Student: Which surface does this minibinder cover on its target, an isochorismatase-like domain-containing protein from an Ignavibacteriaceae bacterium?

The target sequence: MKSALLVIDMINDYLHPDGLLYCERCREIIPALVKAITFARENTIQVVYVNTNLENKNDLLAKRWGLHAVKGSFGAQVIDELRPDAGDLIIPKKSYNAFFNTSLDTELEQQGIKNITISGIHTHVCVLLTAVGGFELGYNVTVLEDCITTDNEAMRKTRLTFFNTHVGEMISSDEWKRRIKADLLK

The starting binder: GDADRRELRRYLRRAYRAFKPVLGDDIDFDELLDEFLTPEFIEELKQGNRRDILAAVFDYVQRKQ

The two are predicted to dock like this:
Amino acid sequence: MKSALLVIDMINDYLHPDGLLYCERCREIIPALVKAITFARENTIQVVYVNTNLENKNDLLAKRWGLHAVKGSFGAQVIDELRPDAGDLIIPKKSYNAFFNTSLDTELEQQGIKNITISGIHTHVCVLLTAVGGFELGYNVTVLEDCITTDNEAMRKTRLTFFNTHVGEMISSDEWKRRIKADLLK
Amino acid sequence: GDADRRELRRYLRRAYRAFKPVLGDDIDFDELLDEFLTPEFIEELKQGNRRDILAAVFDYVQRKQ
């Protein structure tokens, strides 16, 4: 079954020390996410980067967070540790939910992808709302527990129960890789 | 101290450079410094409150348009 690994907002403005909204704690997921992306490429799982990419003073996220992740800027680029490869998709977004007013649904549909695995930041915002959006569009949704994070520890813990009960499944990247390999042997 | 002030100045310059292409009109960087290079904002940056600083700077720049 075709699947995609979504990598949400792993950009310089959030993760580089010079980023306008730098979250040092958020760097903790980079090692696991490097391994997940490498595994995805080796197992014909489509890697899709979905990144905040603002270009208007009236963009909703600019009003809420201040202008950041400006199209064409250093801040809008994926961090070097997770550099996109030639086969990866890169999709800009202007809101939290990666499906909202983006080409994500169309791109996944064109490839016959029904399983999405979500990673990146922030757990309680873009990751959560993308997971709900994917569920509502009929995707099978998995979230990689060790490949998501946020700067709000209290919010991080409370989302696990809701997600596993109502939306999809939250598992470790090691368990995800184990399941993918097990399916290949069938 | 002086190191903290220099760090805020660098932060404000990065925000300024990010805003300039989007807003179109030139906002004077020295004007931005007069408004935001203050003890209050130095403390905000030390506490990691980049969102509060960035939102304040953006709101100020928009009102000047």
């Amino acid at each position: 079954m075709k699947s995609a690994l979504l990598v949400i907002d792993m950009i310089n403005d959030y993760l580089h020390p010079d980023g306008l909204l730098y979250c040092e704690r958020c760097r903790e997921i980079i090692p696991a996410l490097v391994k997940a992306i490498t595994f995805a490429r080796e197992n014909t799982i489509q890697v899709v980067y979905v990144n905040t990419n603002l270009e208007n003073k009236n963009d909703l996220l600019a009003k809420r967070w201040g202008l950041h992740a400006v199209k064409g800027s250093f801040g809008a680029q994926v961090i070097d540790e997770l550099r996109p490869d030639a086969g990866d998709l890169i999709i800009p977004k202007k809101s939290y939910n990666a499906f909202f007013n983006t080409s994500l649904d169309t791109e996944l549909e064109q490839q016959g992808i029904k399983n999405i695995t979500i990673s990146g930041i922030h757990t309680h915002v873009c990751v959560l709302l993308t997971a709900v959006g994917g569920f509502e569009l009929g995707y099978n949704v998995t979230v990689l527990e060790d490949c998501i994070t946020t700067d709000n520890e209290a919010m991080r813990k409370t989302r696990l129960t809701f997600f596993n009960t109502h939306v999809g499944e939250m598992i470790s990247s090691d368990e995800w890789k184990r399941r993918i390999k097990a399916d290949l042997l069938k | 101290g002086d190191a903290d002030r220099r760090e805020l100045r660098r932060y404000l310059r990065r925000a300024y450079r990010a805003f300039k292409p989007v807003l179109g009109d030139d906002i004077d960087f020295d004007e931005l410094l007069d408004e935001f290079l203050t003890p209050e904002f130095i403390e905000e940056l030390k506490q990691g409150n980049r969102r509060d600083i960035l939102a304040a700077v953006f709101d100020y720049v928009q009102r000047k348009q």

Tutor: It covers the target's loop from Pro17 to Tyr22 and a stretch from Glu55 to Ser73, where loops flank a short helix. The binder meets them with helix 1, including Tyr11, Arg14 and Phe19, and helix 4, including Arg50, Leu54 and Phe58. All structures and mutation effects here are computed, not measured, and come from a model's assessment of the interface.

Student: The first trial mutates binder Arg50 to Phe and Phe58 to Gln. What happens?

Tutor: Predicted affinity decreases sharply, and the model cannot place the binder reliably. In the starting design, Arg50 hydrogen-bonds to the backbone of target Pro17 and Gly19, which Phe's side chain cannot do. Phe58 lies against target Lys57, Ala62, Gly66 and Leu67. Either mutation could be responsible.

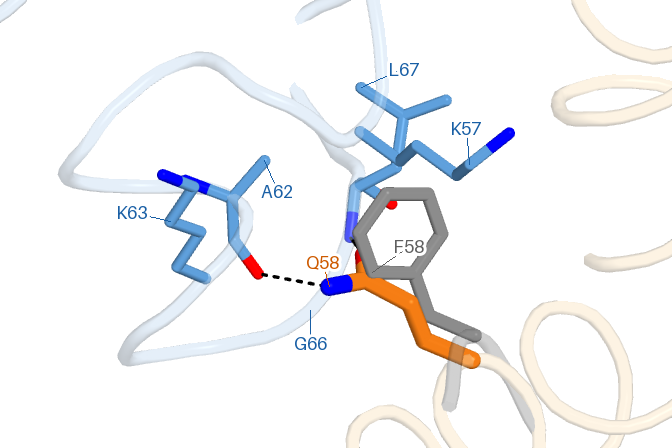
Binder Phe58 to Gln near target Lys57, Ala62 and Leu67, with the old side chain gray, the new one orange and target residues blue. Dashes in these pictures mark polar contacts in a single prediction; the discussion ignores those that don't recur across predictions.

Student: What about binder Tyr11 to Gln, Arg50 to Leu and Ala55 to Ser?

Tutor: There is a large decrease in predicted affinity, with no dependable pose. Tyr11 normally rests on target Leu20 and hydrogen-bonds to its backbone, while Ala55 only grazes target Trp65 and Gly66. Replacing both Tyr11 and Arg50 may loosen the hold on the target's Leu20 loop.

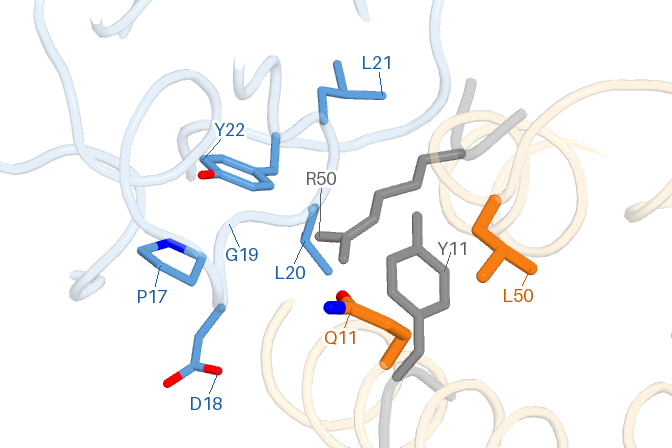
Binder Arg50 to Leu and Tyr11 to Gln, overlaid on the earlier pose beside target Pro17 to Tyr22.

Student: And binder Leu54 to Tyr alone?

Tutor: Predicted affinity decreases steeply, and the binder's position becomes uncertain. Leu54 nestles against target Leu20, Leu21 and Gly66. That largely nonpolar spot probably has little room for a ring tipped with a hydroxyl.

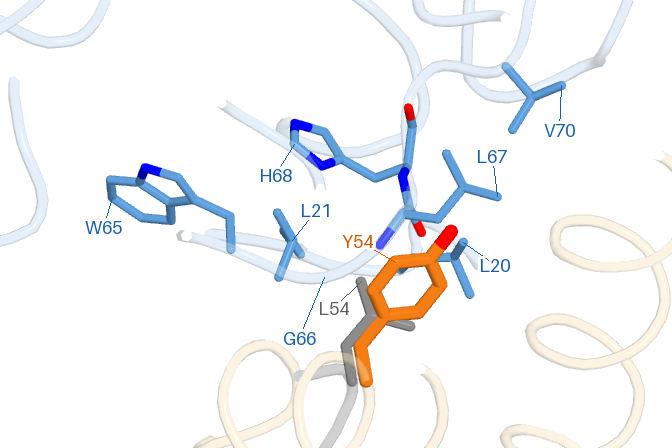
Binder Leu54 to Tyr, overlaid on the earlier pose near target Leu20, Leu21 and Gly66.

Student: Suppose the binder takes Arg51 to Leu, Leu54 to Ile and Phe58 to Leu.

Tutor: The trio decreases predicted affinity greatly and leaves no trustworthy pose. Arg51 lies on target Trp65 in the starting design, so all three mutations alter helix 4 residues that touch the target. The new side chains are hydrophobic, but that evidently isn't enough.

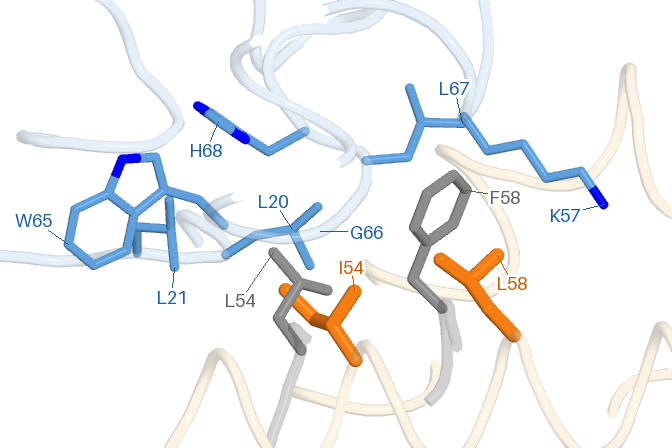
Binder Leu54 to Ile and Phe58 to Leu near target Leu20, Leu21, Lys57 and Leu67.

Student: What does binder Leu54 to Ile do by itself?

Tutor: Predicted affinity decreases, though less severely, and the pose is still unreliable. Ile matches Leu in size but branches closer to the backbone. Together with the Tyr result, this suggests that target Leu20 and Leu21 need a partner of a particular shape.

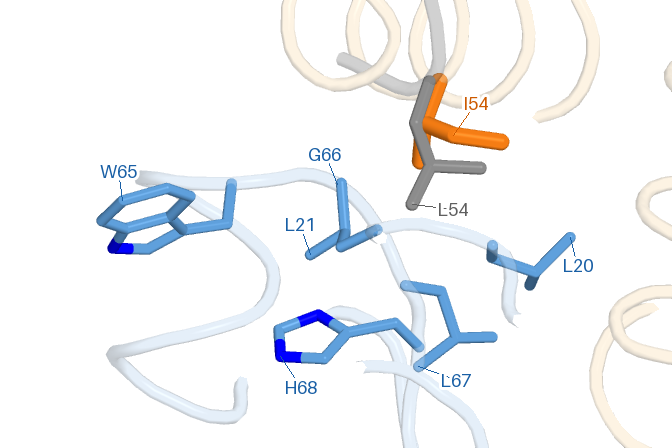
Binder Leu54 to Ile near target Leu20, Leu21 and Gly66.

Student: How about binder Arg50 to Lys with Gln62 to Pro?

Tutor: A large decrease in predicted affinity follows, with no settled placement. Lys keeps the charge but lacks Arg's broad hydrogen-bonding tip. Pro cannot reproduce Gln62's side-chain hydrogen bond to the backbone of target Lys57, and it may also distort helix 4.

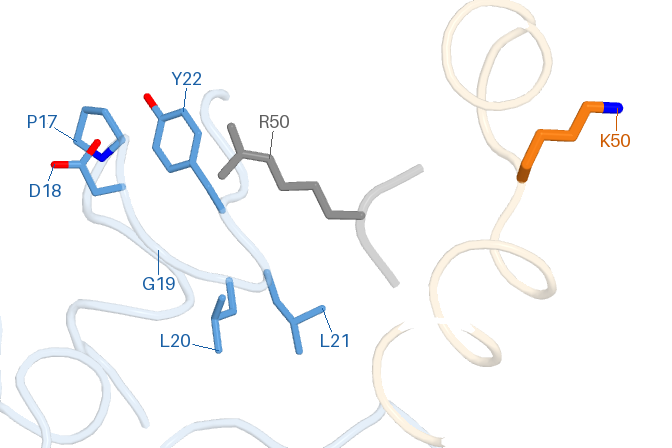
Binder Arg50 to Lys, overlaid on the earlier pose near target Pro17, Gly19 and Tyr22.

Student: And binder Ala18 to Met with Arg50 to Thr?

Tutor: Predicted affinity decreases heavily, and the model finds no convincing arrangement. Ala18 just brushes target Leu20, Leu67 and Val70, so Met might crowd them. Thr is probably too short to reach the loop as Arg50 does. The starting binder remains the best design so far.

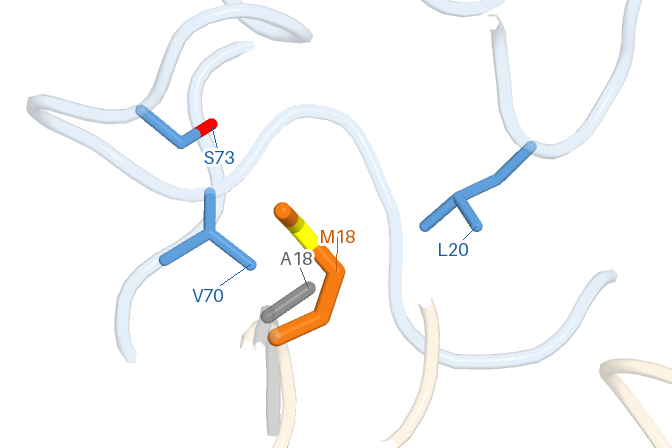
Binder Ala18 to Met, overlaid on the earlier pose near target Leu20, Val70 and Ser73.

Student: What comes of binder Phe19 to Val and Ala55 to Met?

Tutor: Predicted affinity increases, making this the best design so far. Val19 keeps the contact with target Leu67. Where Ala55 hardly reached the target, Met55 extends along its Lys63, Arg64, Trp65 and Gly66, and binder Arg50 also picks up target Leu21. Met's long, flexible side chain plausibly fills unused space, though its effect isn't separated from Val's.

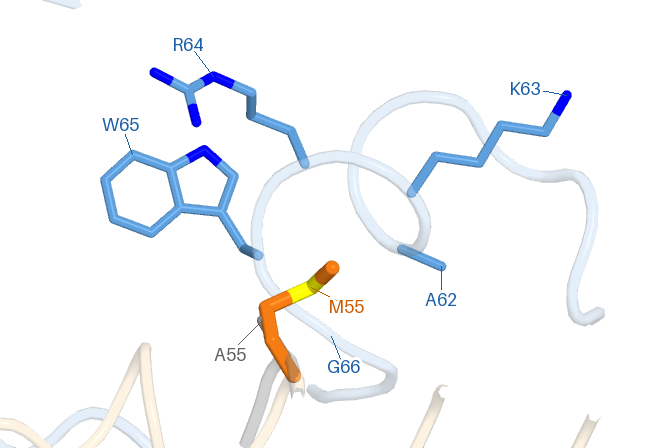
Binder Ala55 to Met near target Lys63, Arg64, Trp65 and Gly66.

Student: With those kept, what does binder Asp52 to Lys do?

Tutor: It increases predicted affinity and is carried forward. Neither Asp nor Lys makes a lasting contact with the target from this helix 4 position, so the contacts don't explain the gain. The charge reversal might act within the binder.

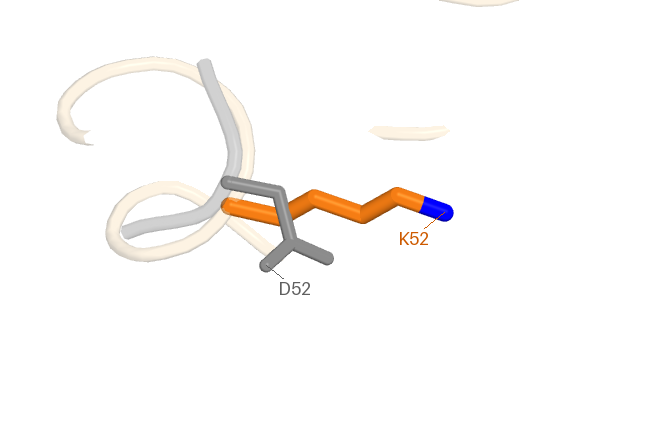
Binder Asp52 to Lys, with no target residue close enough to draw.

Student: Then binder Arg14 to Asn, Leu23 to Gln and Met55 to Asp?

Tutor: Predicted affinity decreases dramatically, and no reliable pose remains. In the best design so far, Arg14 forms a salt bridge with target Asp18 and hydrogen-bonds to its backbone, while Leu23 leans on target Lys57. Neutral Asn cannot form that salt bridge, and short, charged Asp seems a poor substitute for Met against target Trp65. The blame can't be divided among the three.

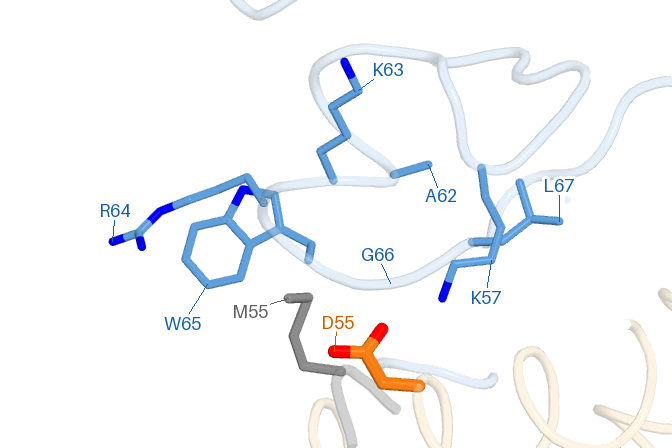
Binder Met55 to Asp near target Lys63, Arg64 and Trp65.

Student: What about binder Arg50 to Glu and Phe58 to Tyr?

Tutor: The decrease in predicted affinity is large, and the placement is doubtful. Arg50 now lies against target Leu21 and Tyr22. Glu shortens it and reverses its charge near a loop that carries the target's acidic Asp18. Tyr58 adds a hydroxyl where Phe sits close to target Ala62 and Gly66, which could also interfere.

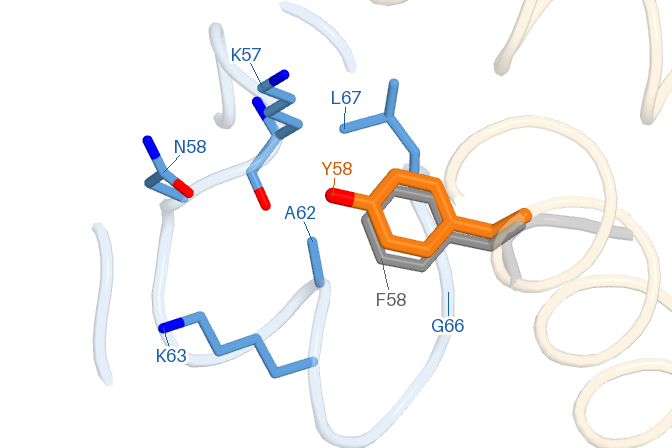
Binder Phe58 to Tyr, overlaid on the earlier pose near target Lys57, Ala62, Gly66 and Leu67.

Student: How does the binder fare with Val19 to Tyr and Arg51 to Gln?

Tutor: Predicted affinity increases, and both mutations join the best design so far. Tyr19 keeps Val's contact with target Leu67, reaches Val70 and hydrogen-bonds to the Leu67 backbone. Gln51 does what Arg was doing, lying on target Trp65 and hydrogen-bonding to the backbone of Arg64. Elsewhere, binder Gln65 meets target Lys57, while binder Val22 and Leu54 lose some contact. Tyr's added bond is a plausible cause, as is removing a positive charge beside target Arg64.

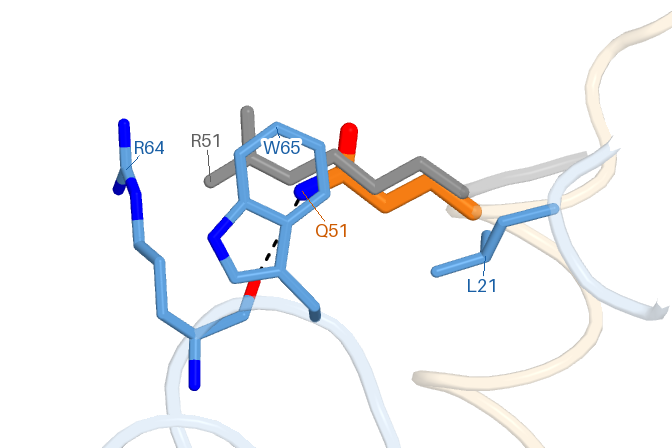
Binder Arg51 to Gln near target Leu21, Arg64 and Trp65.

Student: And binder Leu23 to Glu with Ile53 to Val?

Tutor: Predicted affinity decreases. Glu23 keeps Leu's contact with target Lys57 and even forms a salt bridge with it, while position 53 has no regular target contact before or after. However, binder Tyr19 loses its hydrogen bond and Arg50 loses contact with target Leu20. An exposed salt bridge may be worth little, since water competes for both charges.

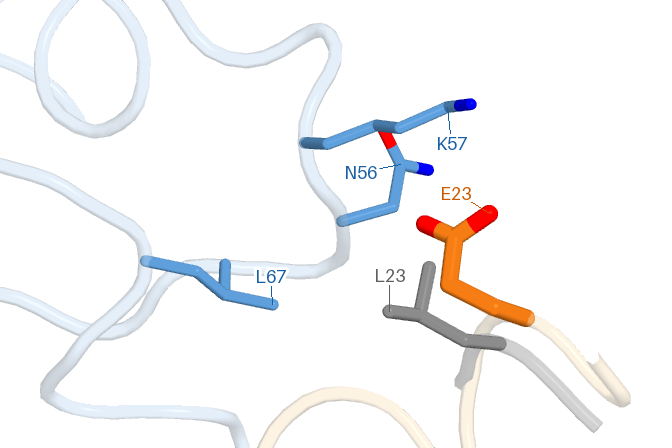
Binder Leu23 to Glu near target Asn56, Lys57 and Leu67.

Student: What if binder Leu23 to Glu comes with Ala18 to Thr?

Tutor: That pairing also decreases predicted affinity. Thr18 settles against target Leu20, Leu67 and Val70, making fuller contact than Ala, but Glu23 only skims target Lys57. Binder Val22 also shifts from target Glu55 toward Asn56 and Leu67. Losing Leu's nonpolar contact may outweigh anything Thr adds.

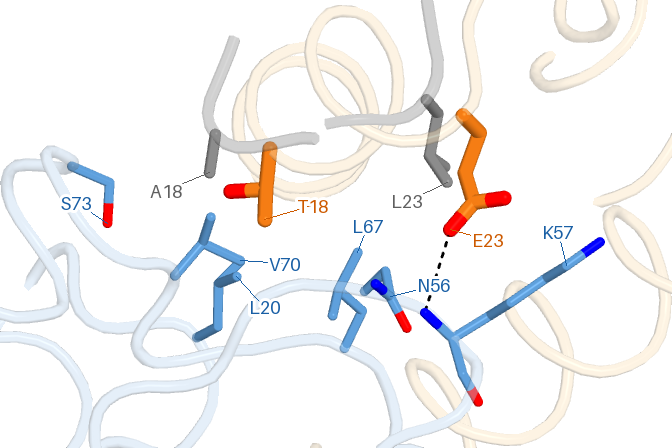
Binder Ala18 to Thr and Leu23 to Glu near target Leu20, Lys57, Leu67 and Val70.

Student: And binder Leu23 to Glu with Gln62 to Asn?

Tutor: Again, predicted affinity decreases. Glu23 touches target Lys57 without a salt bridge, the shorter Asn62 scarcely reaches that lysine, and binder Tyr19 loses its hydrogen bond. Glu23 is common to these three trials, which makes it the likely liability, although it never appears alone.

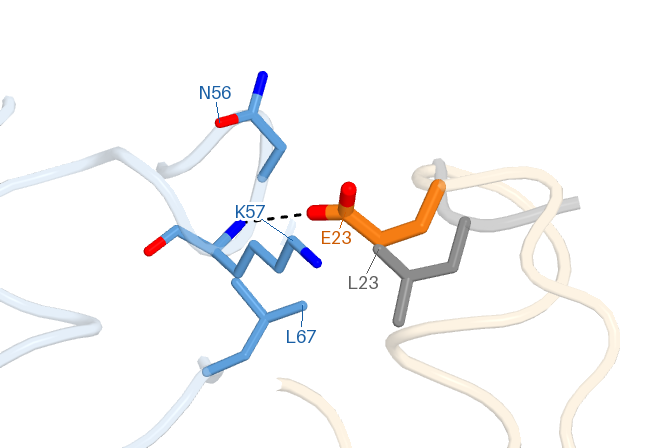
Binder Leu23 to Glu beside target Asn56, Lys57 and Leu67.

Student: What happens with binder Asp26 to Asn and Arg50 to Phe?

Tutor: The result is a decrease in predicted affinity. Asp26, in a binder loop, has a salt bridge with target Lys57 that Asn gives up, and binder Gln65 loses its hold on that lysine too. Phe50 keeps Arg's contacts with target Leu21 and Tyr22 but not Leu20. Either site could account for the loss, and neither mutation is kept.

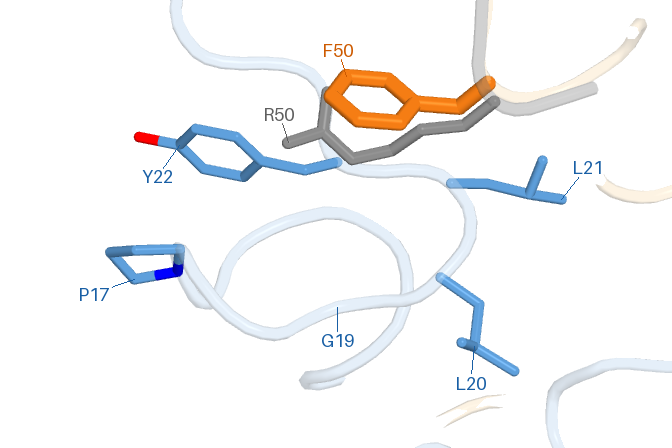
Binder Arg50 to Phe near target Leu20, Leu21 and Tyr22.

Student: How about binder Ala15 to Val, Ala18 to Thr and Phe58 to Gly?

Tutor: Predicted affinity increases, so all three are kept. Val15, like Ala, only grazes target Leu20, while Thr18 now sits against target Leu20 and Val70. Gly58 gives up Phe's contacts with target Lys57, Ala62 and Lys63, and binder Gln65 leaves Lys57. Thr's slightly larger side chain may improve the fit, but the contacts don't explain why losing the ring is tolerated.

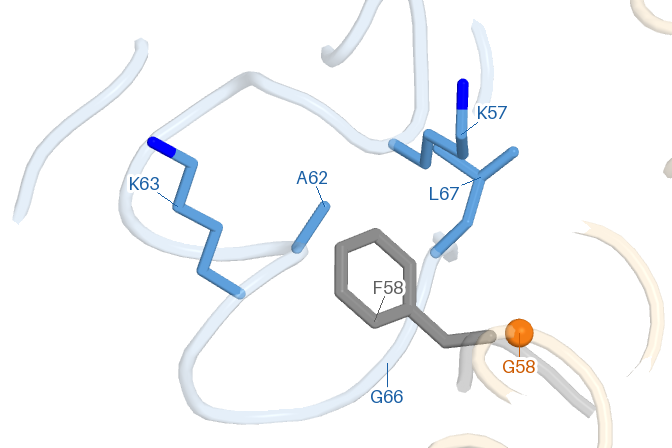
Binder Phe58 to Gly near target Lys57, Ala62, Lys63 and Leu67.

Student: Which design is the best overall?

Tutor: That one, with a confidently modelled interface and a large increase in predicted affinity over the start. It carries Val15, Thr18, Tyr19, Gln51, Lys52, Met55 and Gly58.

Its sequence: GDADRRELRRYLRRVYRTYKPVLGDDIDFDELLDEFLTPEFIEELKQGNRQKILMAVGDYVQRKQ

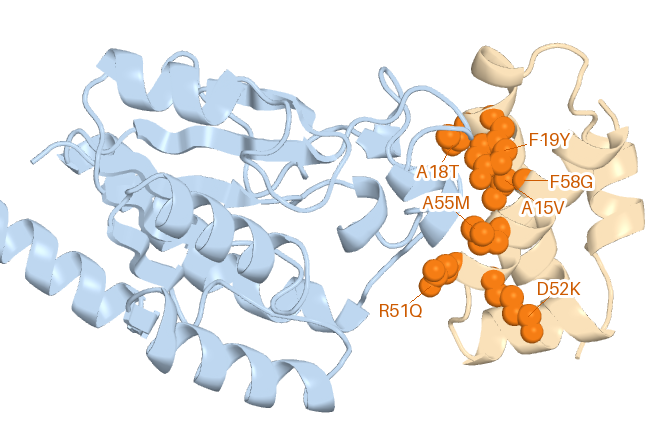
The final complex, with the target pale blue, the binder pale orange and the side chains that differ from the start as orange spheres.

Student: So what does this target want from a binder?

Tutor: The predictions favor nonpolar contact combined with hydrogen bonds to the target's backbone. On binder helix 1, that means Tyr11 at target Leu20, Tyr19 at target Leu67 and a positive Arg14 at target Asp18. A modest side chain like Thr18 fits against target Leu20 and Val70, with binder Val22 resting on target Asn56.

On helix 4, they favor Leu54 against target Leu20 and Leu21, a long Arg50 reaching target Tyr22, and a hydrogen-bonding Gln51 and flexible Met55 beside target Arg64 and Trp65. Lys52 is favored without steady contact, and the ring at binder position 58 is dispensable in the final design.

The clearest thing to avoid is Ile or Tyr at binder position 54. The predictions also weigh against replacing Arg50 or putting Glu at binder position 23, though those mutations always come with others.